Designing a minibinder against a Bifidobacterium SCP orthologue domain protein

The target is a bacterial SCP orthologue domain-containing protein from Bifidobacterium, or possibly one domain of it.

Target sequence: MASILSKDLPEGESALARWRDAATAGDDVDALPRRTWAMATRYALYLMERRAPGEGVEVRVAPWGAIKILEGPASDPHNLTPPDVIELEPDVWLRLVCGITTWDEERDAGHISAVGERDDLSDLLPLV

Starting binder sequence: VSERDRREEEILRKLIEATARDIPLLKEVLKEDGDDDSDYLRRLLRDIKETYRNYIRRLRRLLRRR

This is the structural model for those sequences.
Amino acid sequence: MASILSKDLPEGESALARWRDAATAGDDVDALPRRTWAMATRYALYLMERRAPGEGVEVRVAPWGAIKILEGPASDPHNLTPPDVIELEPDVWLRLVCGITTWDEERDAGHISAVGERDDLSDLLPLV
Amino acid sequence: VSERDRREEEILRKLIEATARDIPLLKEVLKEDGDDDSDYLRRLLRDIKETYRNYIRRLRRLLRRR
């Protein structure tokens, strides 16, 4: 299931732009409406899914959405190895998407929860 | 125990903790969400609960190997 409905794509694009503009202007992004955070997050997940389609790595940005990206099989349910999963908080995700921070900066700050071989998305970012 | 096993355990425990936090957050959003996102969020919640159960099973299997 797509992270955002086709009818909502214009709202998602607008929400991401609004989030980016606020963050780069130094405004308080925490004051933005909850729906702006949700739609910005999901639109950005849609952009990444388009850039790197696949089923190999789950990218999860709770509570707003999750996608699978990059080639490879889905996680094996009988696993002798961990799944390929990356979890990010919404603010971390949106900073990376907008190029406000780099992958290395967020990883070094301890903001990236990652399991598996494919634990570095720096080549796919920023998305806008 | 190998260094790989210790690292795998650490990672699984972090994922279990994060997933356990995600579940009540998503439940709260579903209570307050009156828009057309509800079907997506309900499916996401179901998938996250199954993922949580899978992480618990994997951790238990890993610990039995010790």

Every structure and outcome here comes from computational prediction, and nothing has been measured in a laboratory.

The starting binder is the first incumbent, the design to beat. In its second helix, Arg58 rests against target Thr81 and Pro82 and hydrogen-bonds to the Thr81 backbone. What does R58L do?

Prediction: Modelled binding is essentially unchanged, and the incumbent stays. Leucine gives up the hydrogen bond and meets target Leu80, a nonpolar contact that may compensate.

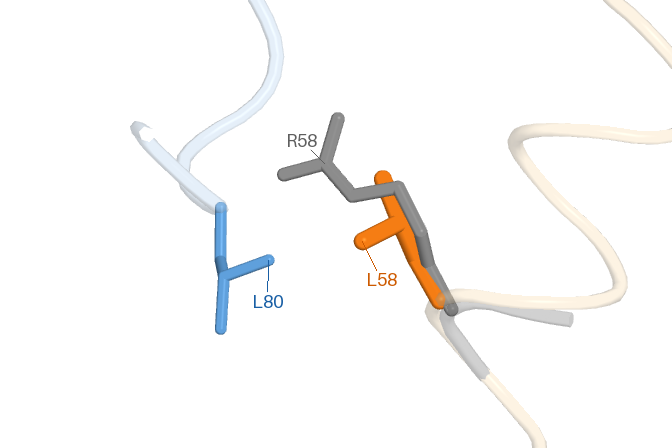
R58L beside target Leu80, with the old side chain overlaid in gray, the new one in orange and the target in blue. Only one of the repeated predictions is pictured each time, with dashes for its possible hydrogen bonds; the text follows the consensus of the predictions, so the two can differ.

Binder Ala18, in the first helix, grazes target Glu87. Binder Tyr40, in the second, contacts target Met1, Ser3, Arg42 and Gly65 and hydrogen-bonds to the Ala66 backbone. How does A18N+Y40W fare?

Prediction: The predicted effect is neutral, so neither substitution is kept. Asparagine only brushes target Glu87 and Glu89, while tryptophan retains just Arg42. The binder shifts, and new contacts along its first helix may offset those lost.

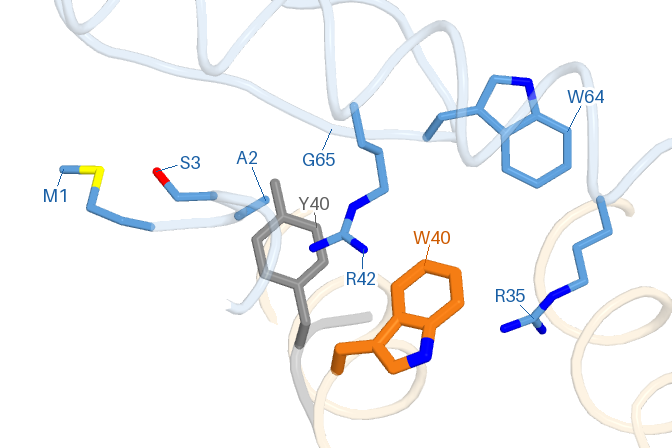
Y40W near target Met1, Ser3, Arg42 and Gly65.

Binder Arg43, in the second helix, touches target Met1, while binder Arg58 meets target Thr81 and Pro82. What follows from R43L+R58Y?

Prediction: The modelled interaction holds level, and the candidate is set aside. Leucine still reaches target Met1, and tyrosine lies against Leu80 and Pro82, suggesting that neither arginine's charge is essential.

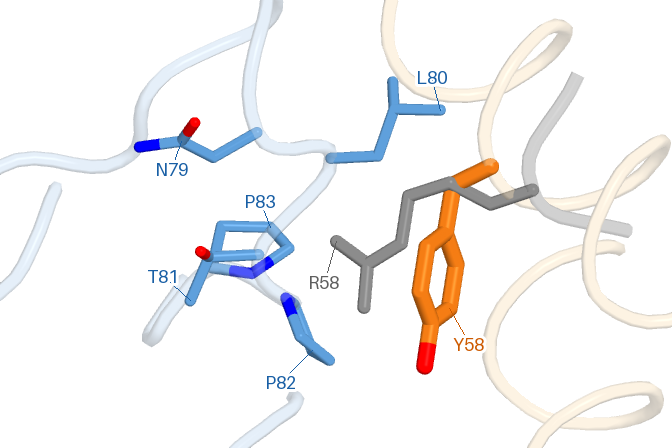
R58Y beside target Leu80, Thr81 and Pro82.

Binder Leu25, in the first helix, and Asp35, in the connecting loop, make glancing contact with target Pro63 and Arg35, respectively. Does L25I+D35Y matter?

Prediction: No real change in binding is expected, and the incumbent remains. Isoleucine settles against target Pro63 and tyrosine against Arg34, but binder Asp37 loses its salt bridge to target Arg35, possibly cancelling any benefit.

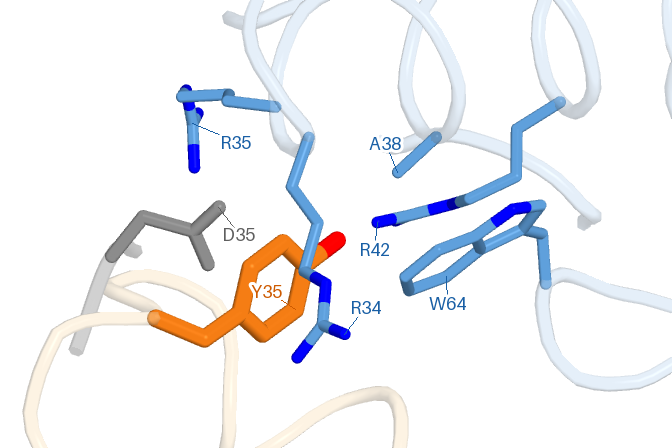
D35Y, with the old binder overlaid, near target Arg34 and Arg35.

Binder Leu44, in the second helix, sits against target Gly65. What is the effect of L44K?

Prediction: It is predicted to weaken binding and is dropped. The candidate cannot be placed reliably on the target, so its contacts are unknown. Plausibly, a charged lysine is costly to remove from water where leucine fits comfortably.

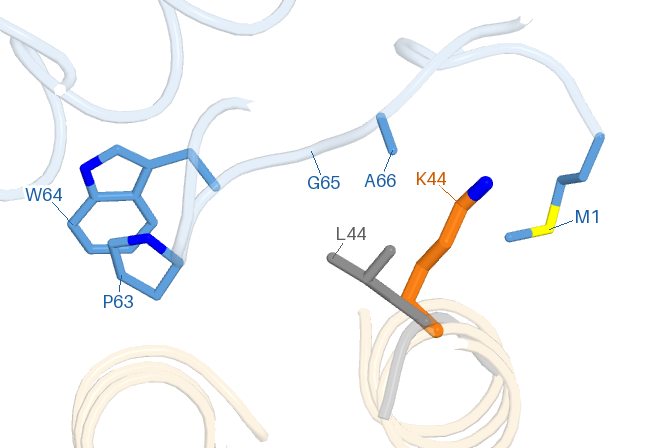
L44K laid onto the incumbent's pose, near target Pro63, Trp64 and Gly65.

Binder Glu8, in the first helix, touches target Pro82. The binder's loop residue Asp37 pairs with target Arg35 and Arg42 near the like-charged Asp8, while binder Asp39, in the second helix, has no lasting contact. How does E8A+D37E+D39E compare?

Prediction: Computed binding stays about the same, and nothing is carried forward. Alanine still touches target Pro82 and binder Glu37 keeps the salt bridges, so the interface chemistry seems largely conserved.

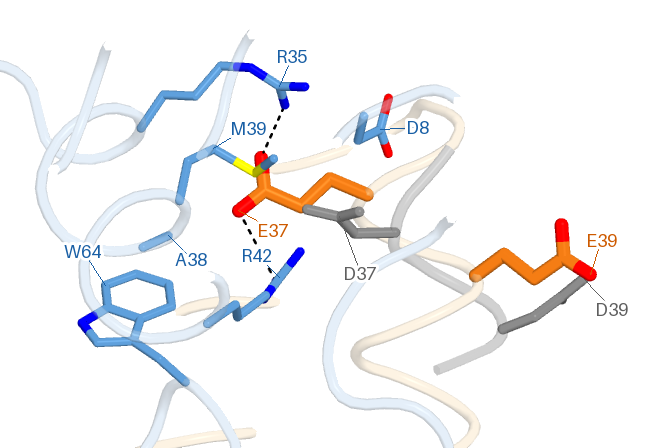
D37E+D39E with target Asp8, Arg35 and Arg42.

Binder Arg43 still lies against target Met1, and binder Arg58 against target Thr81 and Pro82. What happens with R43E+R58W?

Prediction: The predicted effect is negligible, leaving the incumbent in place. Glutamate skims target Leu5, and tryptophan covers Leu80, Thr81 and Pro82 as the binder repositions. Both positions appear tolerant, even of reversed charge at 43 and a bulky ring at 58.

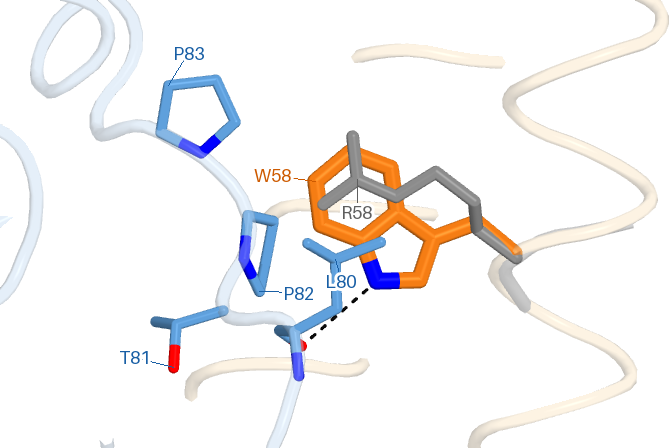
R58W, with the old binder overlaid, beside target Leu80, Thr81 and Pro82.

Binder Arg61, late in the second helix, only just reaches target Asn79 and Leu80. What does R61V change?

Prediction: Modelled binding hardly moves, and arginine stays. Valine makes no persistent target contact, and the marginal one it replaces probably contributes little.

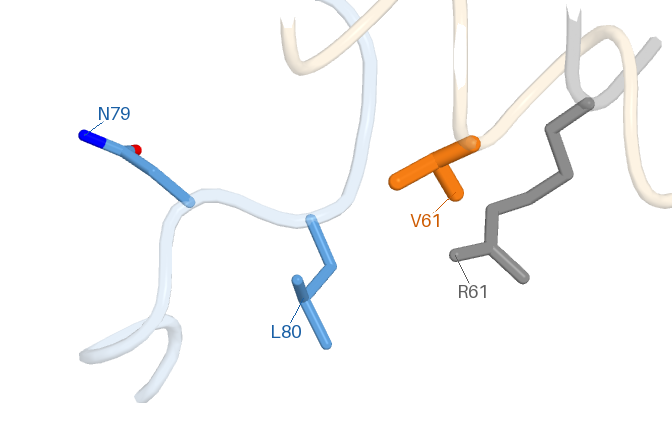
R61V near target Asn79 and Leu80.

Binder Ala18 offers only a methyl group, which scarcely reaches target Glu87. What comes of A18M?

Prediction: This substitution is predicted to boost binding greatly, and the candidate becomes the incumbent. Methionine extends across target strand residues Val85, Glu87 and Ser113. Its long, flexible, nonpolar chain probably covers surface that alanine, and the polar asparagine tried earlier, leave open.

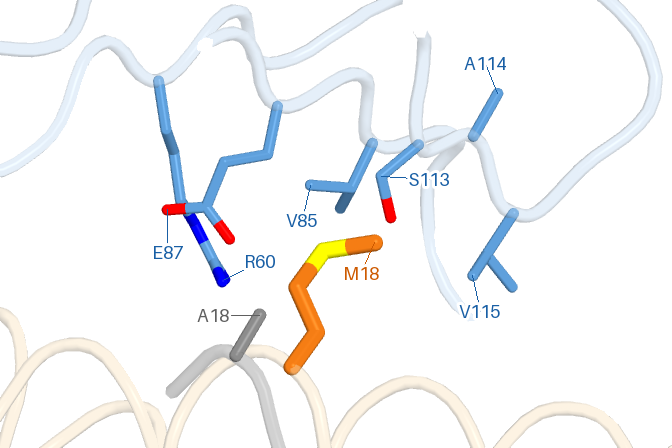
A18M beside target Val85, Glu87 and Ser113.

Along the binder's first helix, Leu12 touches target Pro82, Met18 spans target Val85, Glu87 and Ser113, and Leu26 meets target Pro63. How does L12S+M18F+L26E perform?

Prediction: The predicted loss is large, no dependable binding pose emerges, and the candidate is discarded. Polar replacements for the leucines may sacrifice nonpolar contact with the target prolines, and a rigid phenylalanine may fit less well than methionine, but the causes cannot be separated.

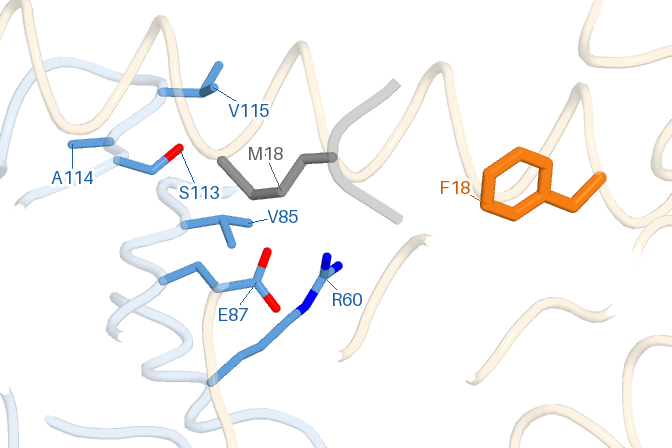
M18F laid onto the incumbent's pose, near target Val85, Glu87 and Ser113.

Early in the binder's first helix, Glu8 now brushes target Leu80 and Pro82, and Ile11 contacts target Pro82 and Val115. What does E8A+I11E bring?

Prediction: The modelled interaction gets stronger, and both substitutions join the incumbent. Alanine rests on target Pro82, and glutamate keeps isoleucine's partners. Binder Leu15 gains target Pro83 and binder Leu25 gains target Ala62 and Pro63, although binder Met18 leaves target Val85. Better seating of the helix may be responsible, but the contacts give no clear explanation, and neither substitution is tested alone.

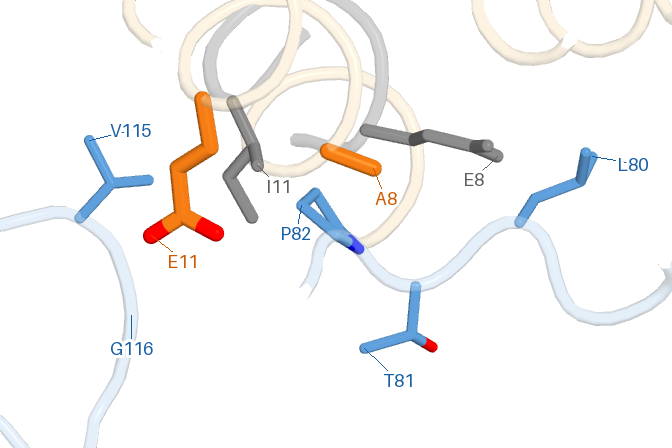
E8A+I11E near target Leu80, Pro82 and Val115.

In the same helix, binder Glu11 touches target Pro82 and Val115, and binder Leu15 contacts target Pro83, Val85 and Val115. Binder Asp22 forms a salt bridge with target Arg60, touches Ala62 and lies near the like-charged Glu87. Where does E11M+L15S+D22Q lead?

Prediction: Expected binding is much the same, so the incumbent holds. Serine retains little of leucine's contact, but methionine adds target Thr81 and Asp84, and glutamine trades the salt bridge for a hydrogen bond to target Glu87. These changes may balance out.

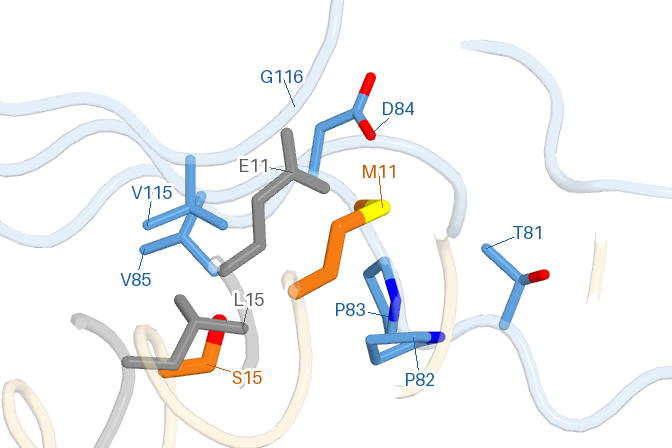
E11M+L15S with target Pro82, Asp84, Val85 and Val115.

Binder Tyr40 lies against target Met1, Ser3 and Arg42, hydrogen-bonding to the Ala2 and Ser3 backbone. Binder Leu44 touches target Met1 and Gly65, and binder Arg58 hydrogen-bonds to target Ser75 and the Asn79 and Thr81 backbone. What results from Y40A+L44F+R58N?

Prediction: The combination is predicted to diminish binding sharply and is rejected. Alanine has no stable contact and asparagine merely grazes target Asn79 and Leu80, while phenylalanine reaches target Arg60, Gly65 and Ala66. Since position 58 has tolerated other replacements, losing the tyrosine is the likeliest cause, though it is not isolated.

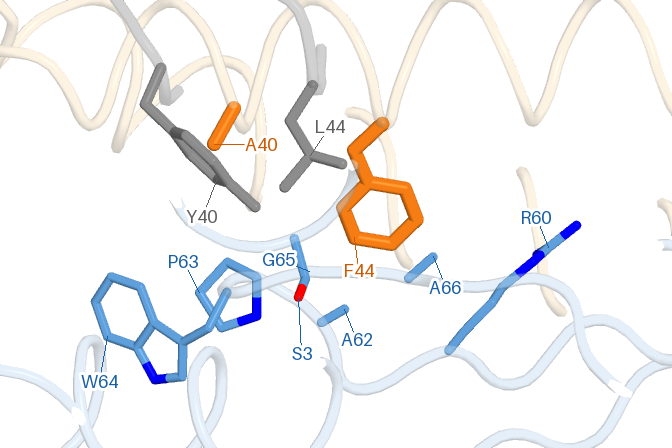
Y40A+L44F near target Ser3, Arg60, Gly65 and Ala66.

Binder Tyr40 engages the target's first residues and Arg42, while binder Arg61 now hydrogen-bonds to the backbone of target Pro77. How does Y40E+R61L turn out?

Prediction: The predicted effect is negative, and the incumbent stays. Leucine finds target Leu80, but glutamate only skims Leu5 and Arg42, and binder Arg43 and Leu44 lose target Met1. With R61V neutral earlier, the missing ring is the more probable cause; a nearby target arginine apparently does not make an acid a good substitute.

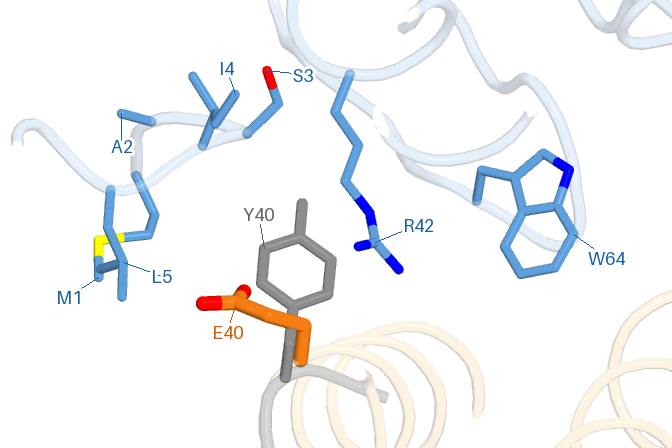
Y40E near target Met1, Ser3, Leu5 and Arg42.

Binder Arg43 contacts target Met1, and binder Arg58 hydrogen-bonds to target Ser75, Asn79 and Thr81. What does R43G+R58N do?

Prediction: There is no appreciable predicted change, and the pair is not adopted. Glycine nearly loses target Met1, and asparagine sits against Leu80 without arginine's hydrogen bonds. Those bonds appear dispensable, which also argues against R58N as the main cause of the loss with Y40A+L44F+R58N.

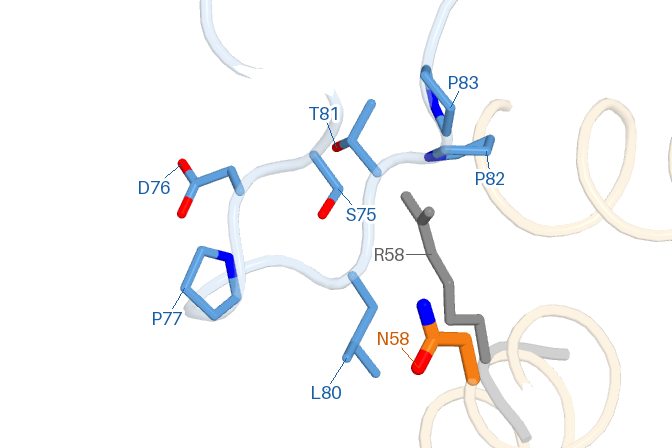
R58N beside target Ser75, Leu80 and Thr81.

Binder Leu12 touches target Pro82, binder Val29, late in the first helix, meets target Pro63 and Trp64, and binder Leu44 contacts target Met1 and Gly65. How does L12Y+V29A+L44F fare?

Prediction: It is predicted to strengthen binding and becomes the incumbent. Tyrosine lies against target Leu80 and Pro82 and hydrogen-bonds to the Leu80 and Thr81 backbone. Alanine keeps valine's partners, and its backbone hydrogen-bonds to target Arg34. Phenylalanine spreads over target Met1 and Pro63 through Ala66, while binder Ile48 gains target Arg60.

A flat ring plausibly suits the surface left accessible by the target's small Gly65 and Ala66, and tyrosine offers a hydroxyl that leucine lacks. No single substitution can take the credit, however, and L44F also appears in a candidate with a large predicted loss.

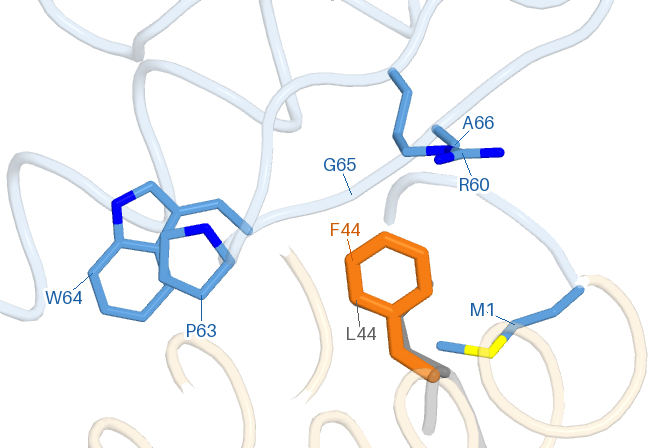
L44F with target Met1, Pro63, Trp64, Gly65 and Ala66.

Binder Tyr40 contacts target Met1, Ser3 and Arg42 and now hydrogen-bonds to the Ser3 and Trp64 backbone. Further along the second helix, binder Ile48 leans on target Arg60. What is the effect of Y40D+I48K?

Prediction: The modelled interaction gets weaker, and neither substitution is retained. Aspartate hardly reaches target Met1 and Arg42, and lysine puts a positive charge near target Arg60. Lost ring contacts and charge repulsion could both contribute.

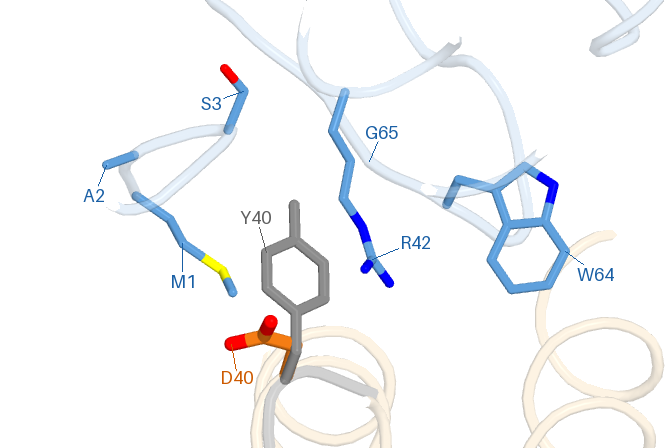
Y40D near target Met1, Ser3, Arg42 and Trp64.

Binder Glu11 touches target Pro82 and Val115, binder Tyr12 engages target Leu80 through Pro82, and binder Phe44 covers target Met1 and Pro63 through Ala66. What happens with E11D+Y12I+F44E?

Prediction: The result is a predicted loss, so the incumbent stands. Aspartate preserves the contacts at position 11, but isoleucine has no steady partner. Binder Glu44 forms a salt bridge with target Arg60 yet keeps only Gly65 from the former patch. The new charge pair apparently cannot make up for removing both rings.

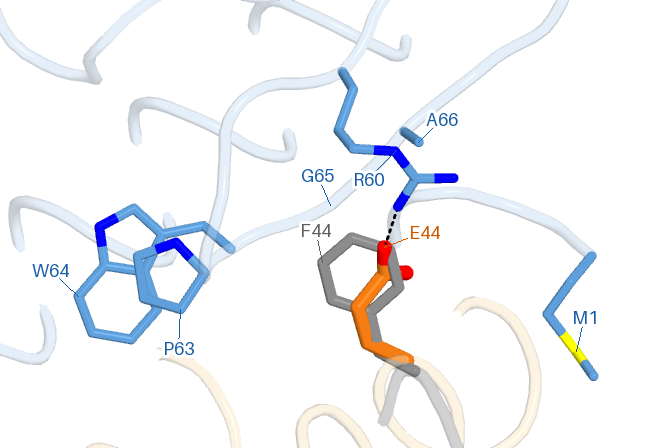
F44E near target Arg60, Trp64 and Gly65.

The best design overall carries E8A+I11E+L12Y+A18M+V29A+L44F. It shows a large predicted gain over the starting binder, and its interface is modelled with confidence.

Final binder sequence: VSERDRRAEEEYRKLIEMTARDIPLLKEALKEDGDDDSDYLRRFLRDIKETYRNYIRRLRRLLRRR

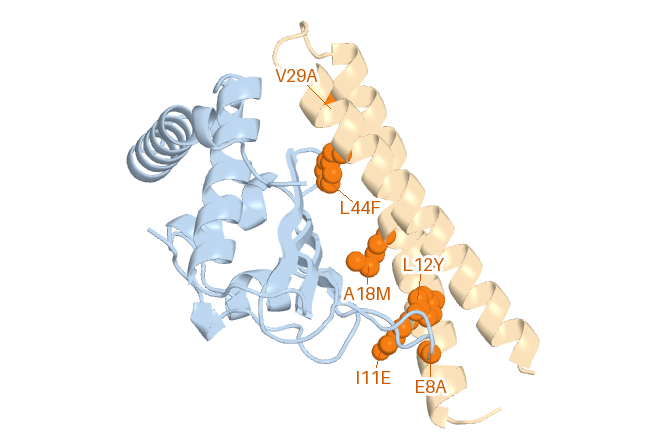
The final complex, with the target in pale blue, the binder in pale orange and side chains that differ from the start as orange spheres.

The predictions favor a binder whose first helix lays nonpolar side chains along the target's strands and proline-containing loops. The clearest preference is methionine at binder position 18, near target Ser113, the only gain traced to a single substitution. Binder Leu15 covers target Pro83, Val85 and Val115, binder Leu26 and Ala29 meet target Pro63, and binder Ala8, Glu11 and Tyr12 gather around target Pro82.

On the binder's second helix, they favor an aromatic residue at 40, against target Arg42 and the start of the target chain, and a nonpolar one at 44, over target Gly65. Support for Phe44, as for Tyr12, comes only from combined substitutions. Polar contacts complete the modelled interface: binder Thr19 and Asp22 with target Arg60, binder Glu32 with target Arg34, and binder Asp37 with target Arg42.

Binder positions 43, 58 and 61 accept varied side chains without predicted benefit. The changes to avoid, on these predictions, are a small or acidic residue at 40, either charge at 44 and, less certainly, lysine at 48 or the combination of polar residues at 12 and 26 with phenylalanine at 18.